Substitutions in a nanobody against a DUF2397 family protein

The binder covers a mostly helical surface where tyrosines lie among basic and acidic side chains, with loop residues alongside. This surface belongs to the target, a DUF2397 family protein from Halobacillus yeomjeoni, possibly just one domain of it.

Target sequence: MNGIRKPLLQETLYLCTDQWVYRVIIHYCYKRYKGSDGYVSPEELLEYLQGTEEFENYSLEEVEHDLKALELLGNLVSTNEQHETQESGSKSEVRYKVSEVTVGFQKVIERLESTKLEKHAI

Starting nanobody, 122 residues: QVQLQESGGGLVQAGGSLRLSCAKSGRYSIHLDMGWFRQAPGKEREFVAAIFWIGGDTNYADSVKGRFTILRDKGMNTAYLQMNSLEPEDTAVYYCAAANALEFREKDVDFWGQGTQVTVSS

Co-folded model of the target and the binder:
């Protein structure tokens, strides 16, 4: 019963925030998780974002800030926390993957969106 | 606006090899995942292989594992399907496909190539 009473406040914010780039980032990291490695570098994410019209001008600095914010919210985990004490920033070897709770959210969302698309196609 | 240009099919004897190519063009094509489906006469179109464009992960249908290899050249924005140890059952029209989806399923394909005939004679 304890798990039922505990709210997931921070980890749910990406689902409802006006900062919708967080949902794009989580979507990409979840896609990577379903693949094989599961870890995403800031440079890889930037390459993905810049391939879209909406984020064509996104910067590596913005990506790194967003990844760190999502880590602090509990949506991502990083590969090496010891490197996080250095202010080398933009070329850090730190990589990120979706946290277990975020994988759970994304599995539910994936299932729900698949069901809605099938019903709306009729 | 995204276009797929296929090449490389033809007639080959059983045990032989062929290599299919598919180049994508268009401003927002670079990050699309790529793959192939095939359709034999009288059968439904089926998945063959896919590659996650940025991350490089690959996925194969069980019937082609160990015989087919999907490769990418990011600089040429082109995917290749190397088909070895071909069998008469591999005879089909092969369709290049591009998608930006969590899984590379036929219903989620955004762009299709024109199709390339592959014929494997005994």
């Amino acid at each position: 019963m304890n798990g039922i009473r505990k709210p997931l406040l921070q980890e749910t914010l990406y689902l409802c925030t006006d900062q919708w780039v967080y949902r794009v980032i989580i979507h990409y990291c979840y896609k990577r998780y379903k693949g094989s490695d599961g870890y995403v570098s800031p440079e890889e994410l930037l390459e993905y974002l810049q391939g879209t019209e909406e984020f064509e001008n996104y910067s590596l600095e913005e990506v790194e800030h967003d990844l760190k914010a999502l880590e602090l919210l509990g949506n991502l985990v990083s590969t090496n926390e010891q490197h996080e004490t250095q202010e080398s920033g933009s070329k850090s070897e730190v990589r990120y993957k979706v946290s277990e709770v975020t994988v759970g959210f994304q599995k539910v969302i994936e299932r729900l969106e698949s069901t809605k698309l099938e019903k709306h196609a009729i | 606006q995204v276009q797929l240009q296929e090449s490389g099919g033809g007639l080959v004897q059983a045990g032989g090899s062929l290599r299919l190519s598919c180049a994508k063009s268009g401003r927002y094509s670079i990050h699309l995942d790529m793959g192939w489906f095939r359709q034999a006469p009288g059968k439904e179109r089926e998945f063959v292989a896919a590659i996650f464009w940025i991350g490089g992960d690959t996925n194969y249908a069980d019937s082609v594992k160990g015989r087919f290899t999907i490769l990418r050249d990011k600089g040429m924005n082109t995917a290749y399907l190397q088909m070895n140890s071909l069998e008469p059952e591999d005879t089909a029209v092969y369709y290049c496909a591009a998608a930006n989806a969590l899984e590379f399923r036929e219903k989620d394909v955004d762009f299709w190539g024109q199709g390339t005939q592959v014929t494997v004679s005994s």

All structures here are computed, and the binding outcomes are judged from them, not measured. Numbering is sequential along each chain, not by an antibody scheme. Each round makes substitutions in the incumbent, the best binder so far.

1. CDR3 residue N100 only grazes the target's K31 and Y48. Would N100D leave the binder binding any differently from the starting design? Prediction: yes, more strongly. The aspartate packs against target Y48 and hydrogen-bonds to it. A carboxylate is a good acceptor, and its charge probably suits the nearby lysine. N100D is carried forward.

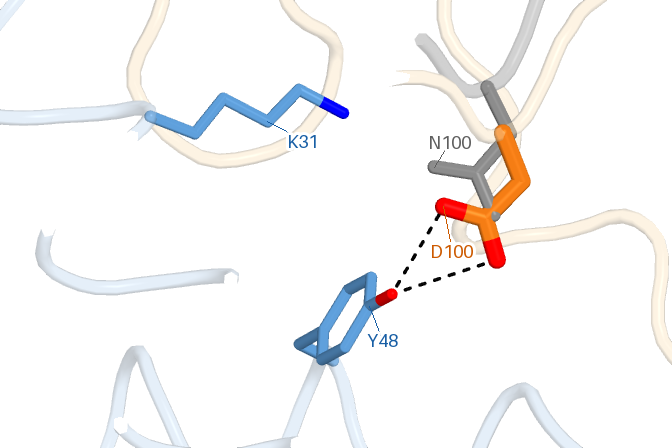
N100D beside target K31 and Y48, with the old side chain in gray, the new one in orange and target residues in blue. Only one of the repeated predictions is pictured each time, with dashes for its possible hydrogen bonds; the text counts only contacts that most of the models share.

2. In CDR2, I54 rests against the target's E44, E47 and Y48. Would I54A disrupt binding? Prediction: yes, binding is weakened. Alanine only brushes target Y28, E44 and E47, and the binder's own Y28 loses its packing on target G51. A methyl group seems too small to cover this patch. The incumbent stays.

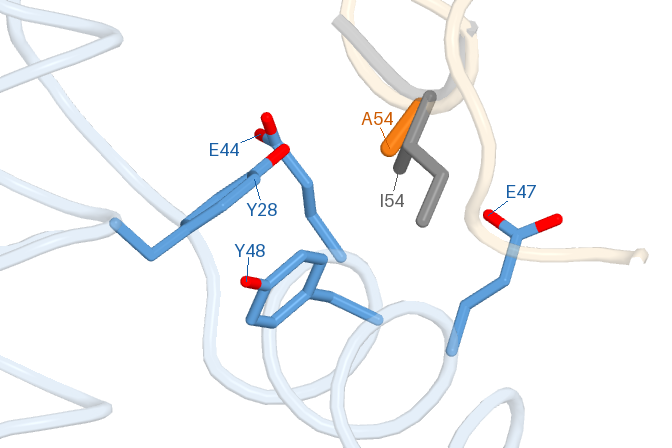
I54A with target Y28, E44, E47 and Y48.

3. The binder's Y28, in CDR1, lies across target G51, T52, E53 and E56, hydrogen-bonding to E56. Its L102, in CDR3, packs on target H27, Y30, K31 and E110. Is the Y28G, L102V variant a weaker or stronger partner? Prediction: much stronger, it appears. Glycine makes little contact, while valine sits against target Y30, K34 and E110. Binder A101 loses a backbone hydrogen bond to target K31, but binder R27 gains packing and a salt bridge with target E53, and binder D100 a hydrogen bond to target H27. Smaller side chains may let their neighbours settle better, though neither substitution can be credited alone. Both are kept.

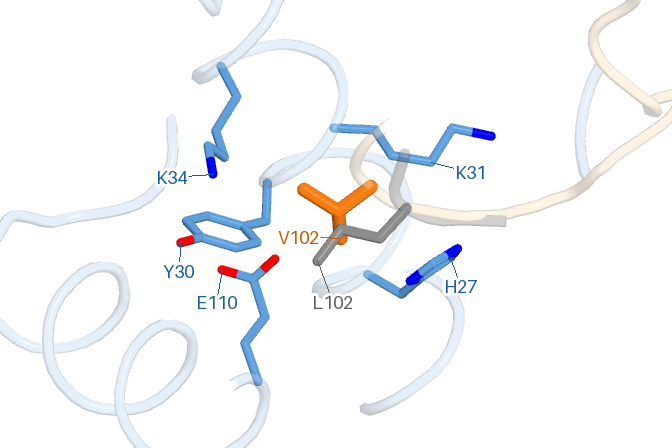
L102V with target H27, Y30, K31, K34 and E110.

4. CDR1's R27 forms salt bridges with target E53 and E56, while CDR3's A101 lightly touches target H27 and K31. Would R27Y with A101S bind any differently from the incumbent? Prediction: yes, far more weakly. Tyrosine packs on both glutamates and hydrogen-bonds to E56, and serine stays as marginal as alanine. Losing the charge pairing is a plausible cause, although the serine may contribute. Neither is kept.

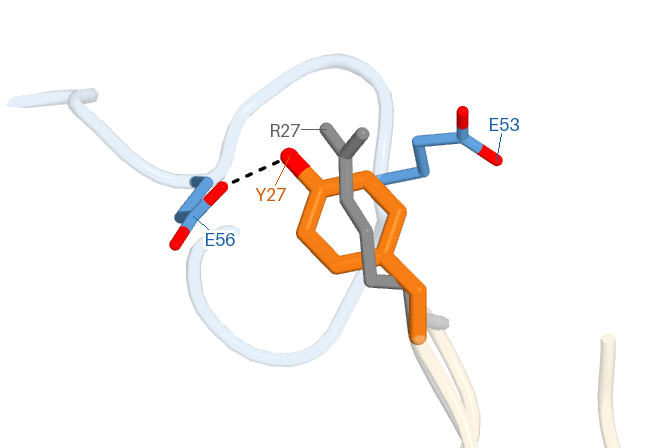
R27Y with target E53 and E56.

5. K107, in CDR3, just reaches target S114. Would K107E disrupt binding? Prediction: no, binding looks undisturbed. Glutamate makes no lasting target contact, so this position is probably too peripheral for its charge to matter much. The incumbent retains lysine.

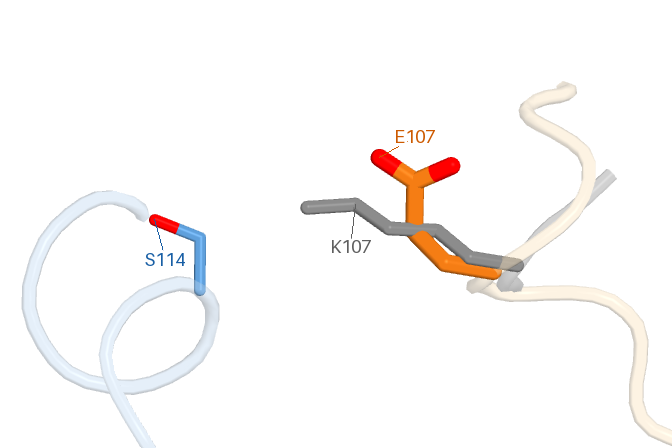
K107E near target S114.

6. Binder D100 now hydrogen-bonds to target H27 and Y48 and forms a salt bridge with target K31. Its neighbour A101 skims target H27 and K31. Is the D100Y, A101L variant a weaker or stronger partner? Prediction: much weaker, it appears. The variant has no reliable modelled placement, so its contacts cannot be read. Losing the carboxylate and crowding the loop are both possible causes. The pair is dropped.

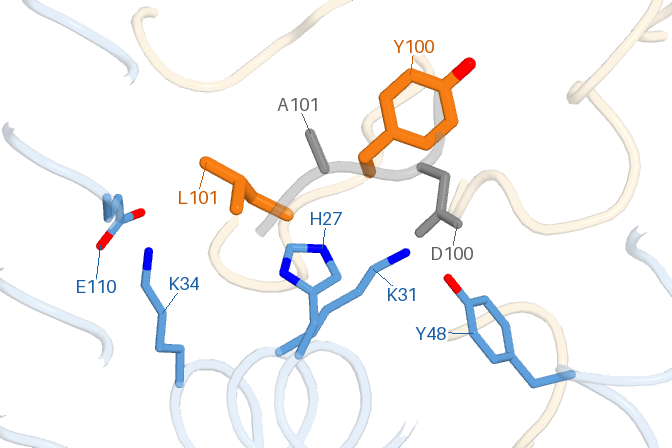
D100Y and A101L with target H27, K31, K34, Y48 and E110.

7. CDR2's F52 packs on target Y28, K31 and R32, and CDR3's E103 pairs with target K34 while lying near the like-charged target E110. Would F52R with E103G bind any differently? Prediction: yes, far more weakly. No dependable arrangement of the complex emerges. Arginine would bring positive charge toward two basic residues, and glycine removes a salt bridge, so either could be responsible. The incumbent stands.

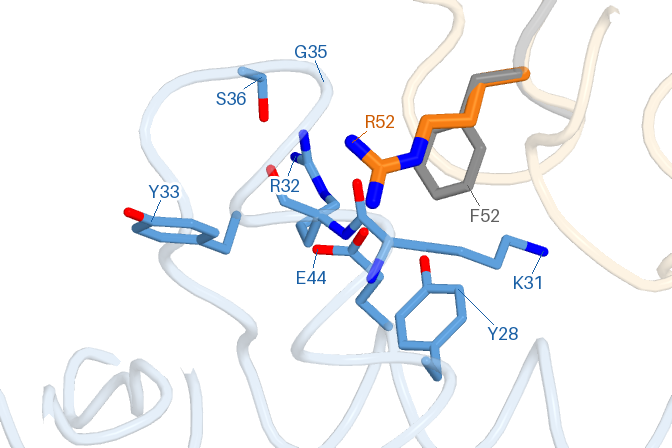
F52R, laid onto the earlier design's pose, with target Y28, K31, R32, Y33, G35, S36 and E44.

8. Binder R27 bridges target E53 and E56, and binder F52 leans on target Y28, K31 and R32. Would R27Y with F52S disrupt binding? Prediction: yes, binding is weakened. Tyrosine again trades the salt bridges for packing and a hydrogen bond to E56, and serine has no stable contact. The setback is smaller than in round 4, suggesting that R27Y's companion matters too. Neither is adopted.

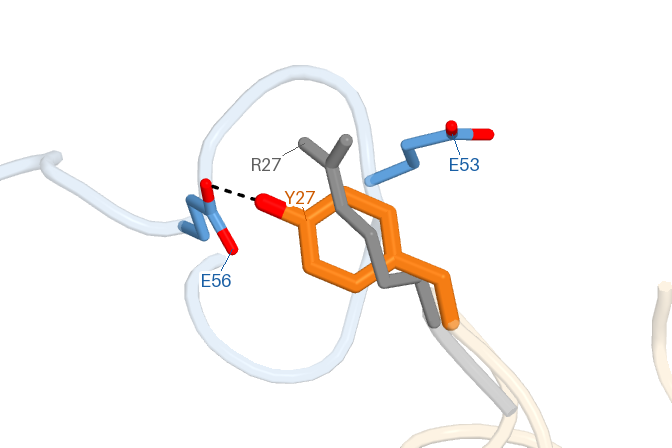
R27Y with target E53 and E56.

9. CDR1's I30 packs on target G51, and CDR2's G55 hardly meets target E44. Is the I30L, G55I variant a weaker or stronger partner? Prediction: stronger, it appears. Leucine keeps the packing and adds a backbone-to-backbone hydrogen bond with G51. Isoleucine packs on target R32 and E44, while binder D57 loses its salt bridge to R32. The added contacts seem to outweigh that loss, though their shares are unknown. Both join the incumbent.

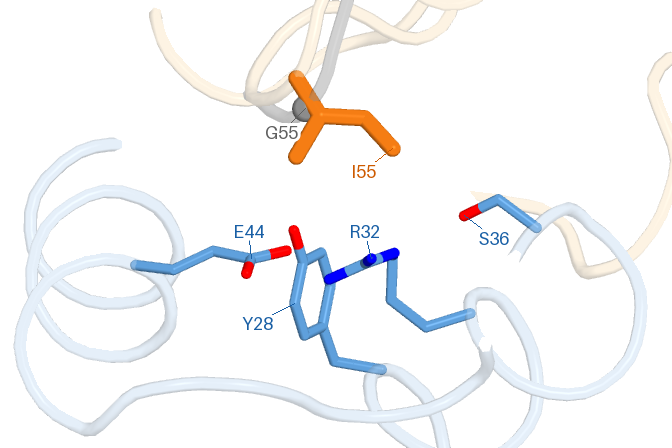
G55I with target Y28, R32, S36 and E44.

10. D33, in CDR1, forms a salt bridge with target K31. Would D33L bind any differently from the incumbent? Prediction: yes, far more weakly. This substitution alone leaves the binder without a convincing placement. Leucine is similar in shape to aspartate but cannot balance the lysine's charge, which points to an important salt bridge. Aspartate stays.

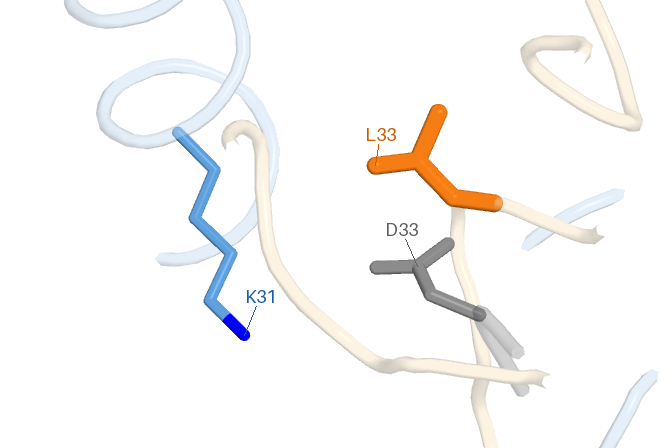
D33L with target K31.

11. Binder G28 makes glancing contact with target G51, T52 and E53, as binder A101 does with target H27 and K31. Would G28I with A101H disrupt binding? Prediction: yes, binding is badly disrupted. Isoleucine packs on E53, and histidine only grazes target H27, K31 and E110. Binder R27 loses its packing on E53, and binder L30 its backbone bond to G51. Extra bulk may displace CDR1, but the two effects cannot be separated. Both are discarded.

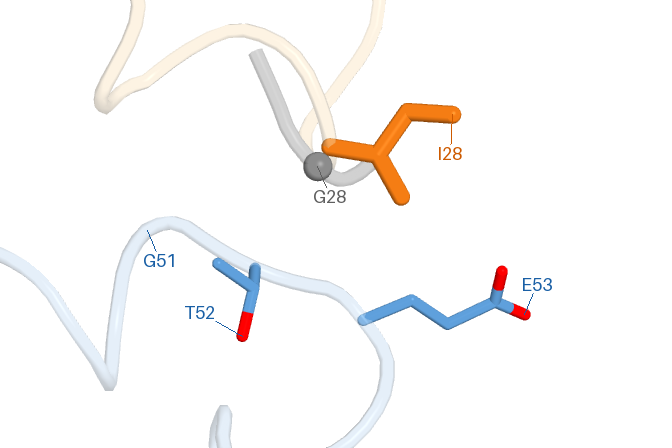
G28I with target G51, T52 and E53.

12. Binder R27 pairs with target E53 and E56, and binder I54 packs on target E47 and Y48. Is the R27H, I54P variant a weaker or stronger partner? Prediction: much weaker, it appears. Histidine packs on E53 and hydrogen-bonds to E56 without salt bridges, and proline packs on target Y28 instead of E47 and Y48. Both losses probably hurt, echoing earlier rounds. The incumbent is unchanged.

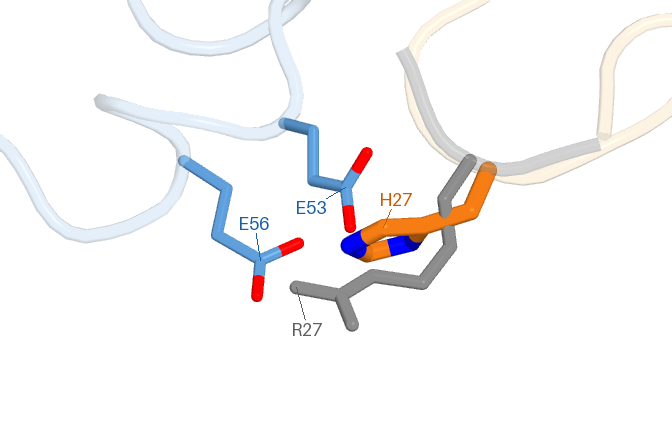
R27H with target E53 and E56.

13. Binder L30 packs on target G51 and bonds to its backbone, while binder F52 contacts target Y28, K31 and R32. Would L30T with F52N bind any differently? Prediction: no, essentially no differently. Threonine barely reaches G51, and asparagine barely reaches K31. The thinner contacts do not explain this result, but the aromatic ring seems dispensable here. Neither is carried forward.

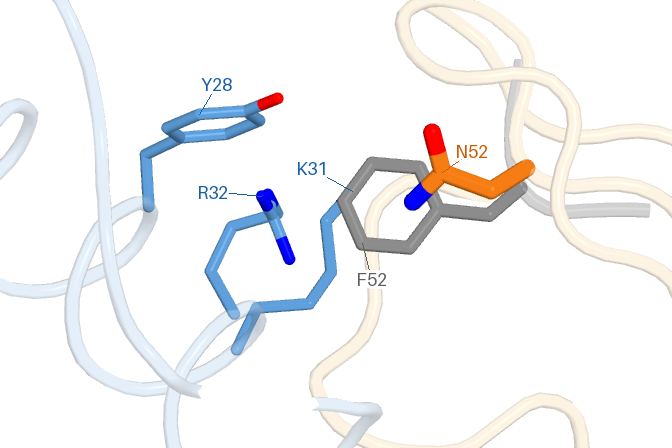
F52N with target Y28, K31 and R32.

14. Binder L30 meets target G51 through both packing and a backbone hydrogen bond. Would L30V disrupt binding? Prediction: no, binding looks undisturbed. Valine preserves both contacts, which makes sense because a backbone bond needs no particular side chain. The incumbent keeps leucine.

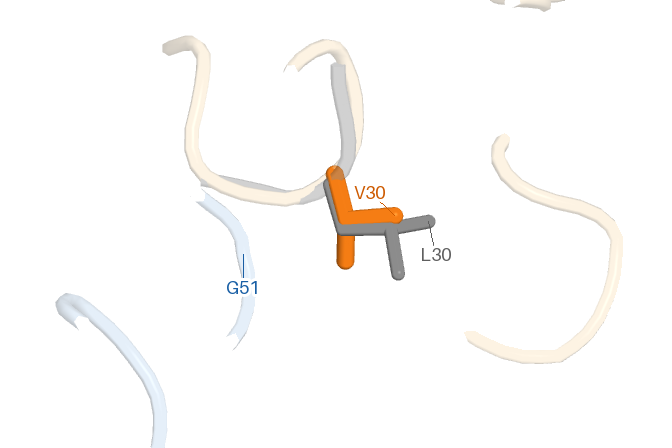
L30V with target G51.

15. In CDR3, D100 engages target H27, K31 and Y48, whereas D110 has no consistent target contact. Is the D100W, D110Y variant a weaker or stronger partner? Prediction: much weaker, it appears. The binder cannot be placed with confidence. As in round 6, a large aromatic replaces a well-connected carboxylate, making position 100 the likelier cause, though D110Y could alter the loop. Neither is retained.

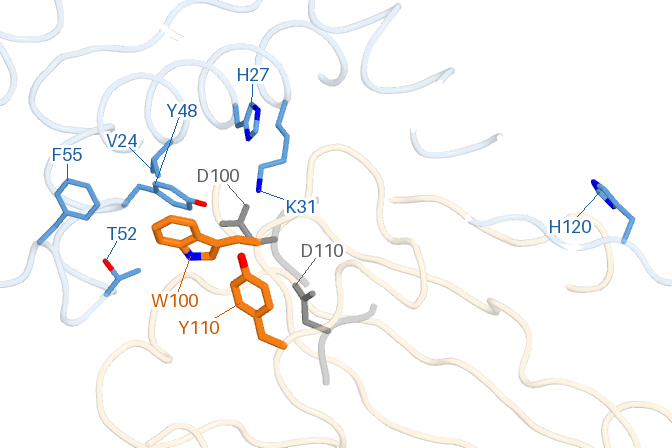
D100W and D110Y with target V24, H27, K31, Y48, T52, F55 and H120.

16. Binder G28 sits loosely by target G51, T52 and E53, and binder D100 bonds to target H27, K31 and Y48. Would G28D with D100E bind any differently? Prediction: yes, more weakly. Aspartate packs on T52 and hydrogen-bonds to the E53 backbone. Glutamate keeps a hydrogen bond to Y48 and bonds to H27 and K31 through its backbone, but lacks the salt bridge. Its extra length may misplace the charge, or the new aspartate may sit poorly near acidic residues. The incumbent stays.

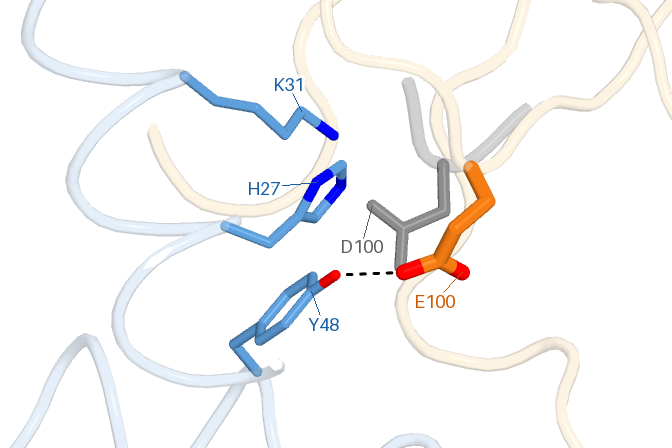
D100E with target H27, K31 and Y48.

The best design overall comes from round 9 and carries Y28G, I30L, G55I, N100D and L102V. It is predicted to bind far more strongly than the starting design, with a confidently modelled interface.

Final sequence: QVQLQESGGGLVQAGGSLRLSCAKSGRGSLHLDMGWFRQAPGKEREFVAAIFWIIGDTNYADSVKGRFTILRDKGMNTAYLQMNSLEPEDTAVYYCAAADAVEFREKDVDFWGQGTQVTVSS

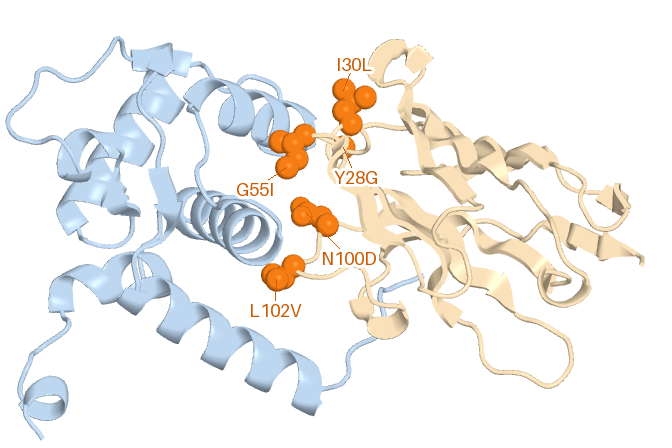
The whole final complex, with the target pale blue, the binder pale orange and side chains that differ from the start as orange spheres.

For this target, the predictions favor aspartates at binder positions 33 and 100, both pairing with target K31, and an isoleucine at 54 covering target E47 and Y48. These have support from single substitutions. Paired substitutions suggest arginine at 27 facing target E53 and E56, glycine at 28, isoleucine at 55 against target R32 and E44, alanine at 101 and valine at 102. The model also has binder H31 on target Y48, G51 and T52, binder K74 paired with target E47, and binder E103 paired with target K34, though none is tested alone.

Binder positions 30 and 107 look tolerant, and 52 may accept a smaller neutral residue. The predictions argue against removing the charge at 33 or shrinking 54 to alanine and, less directly, against losing the arginine at 27, adding bulk at 28, 100 or 101, or placing positive charge at 52.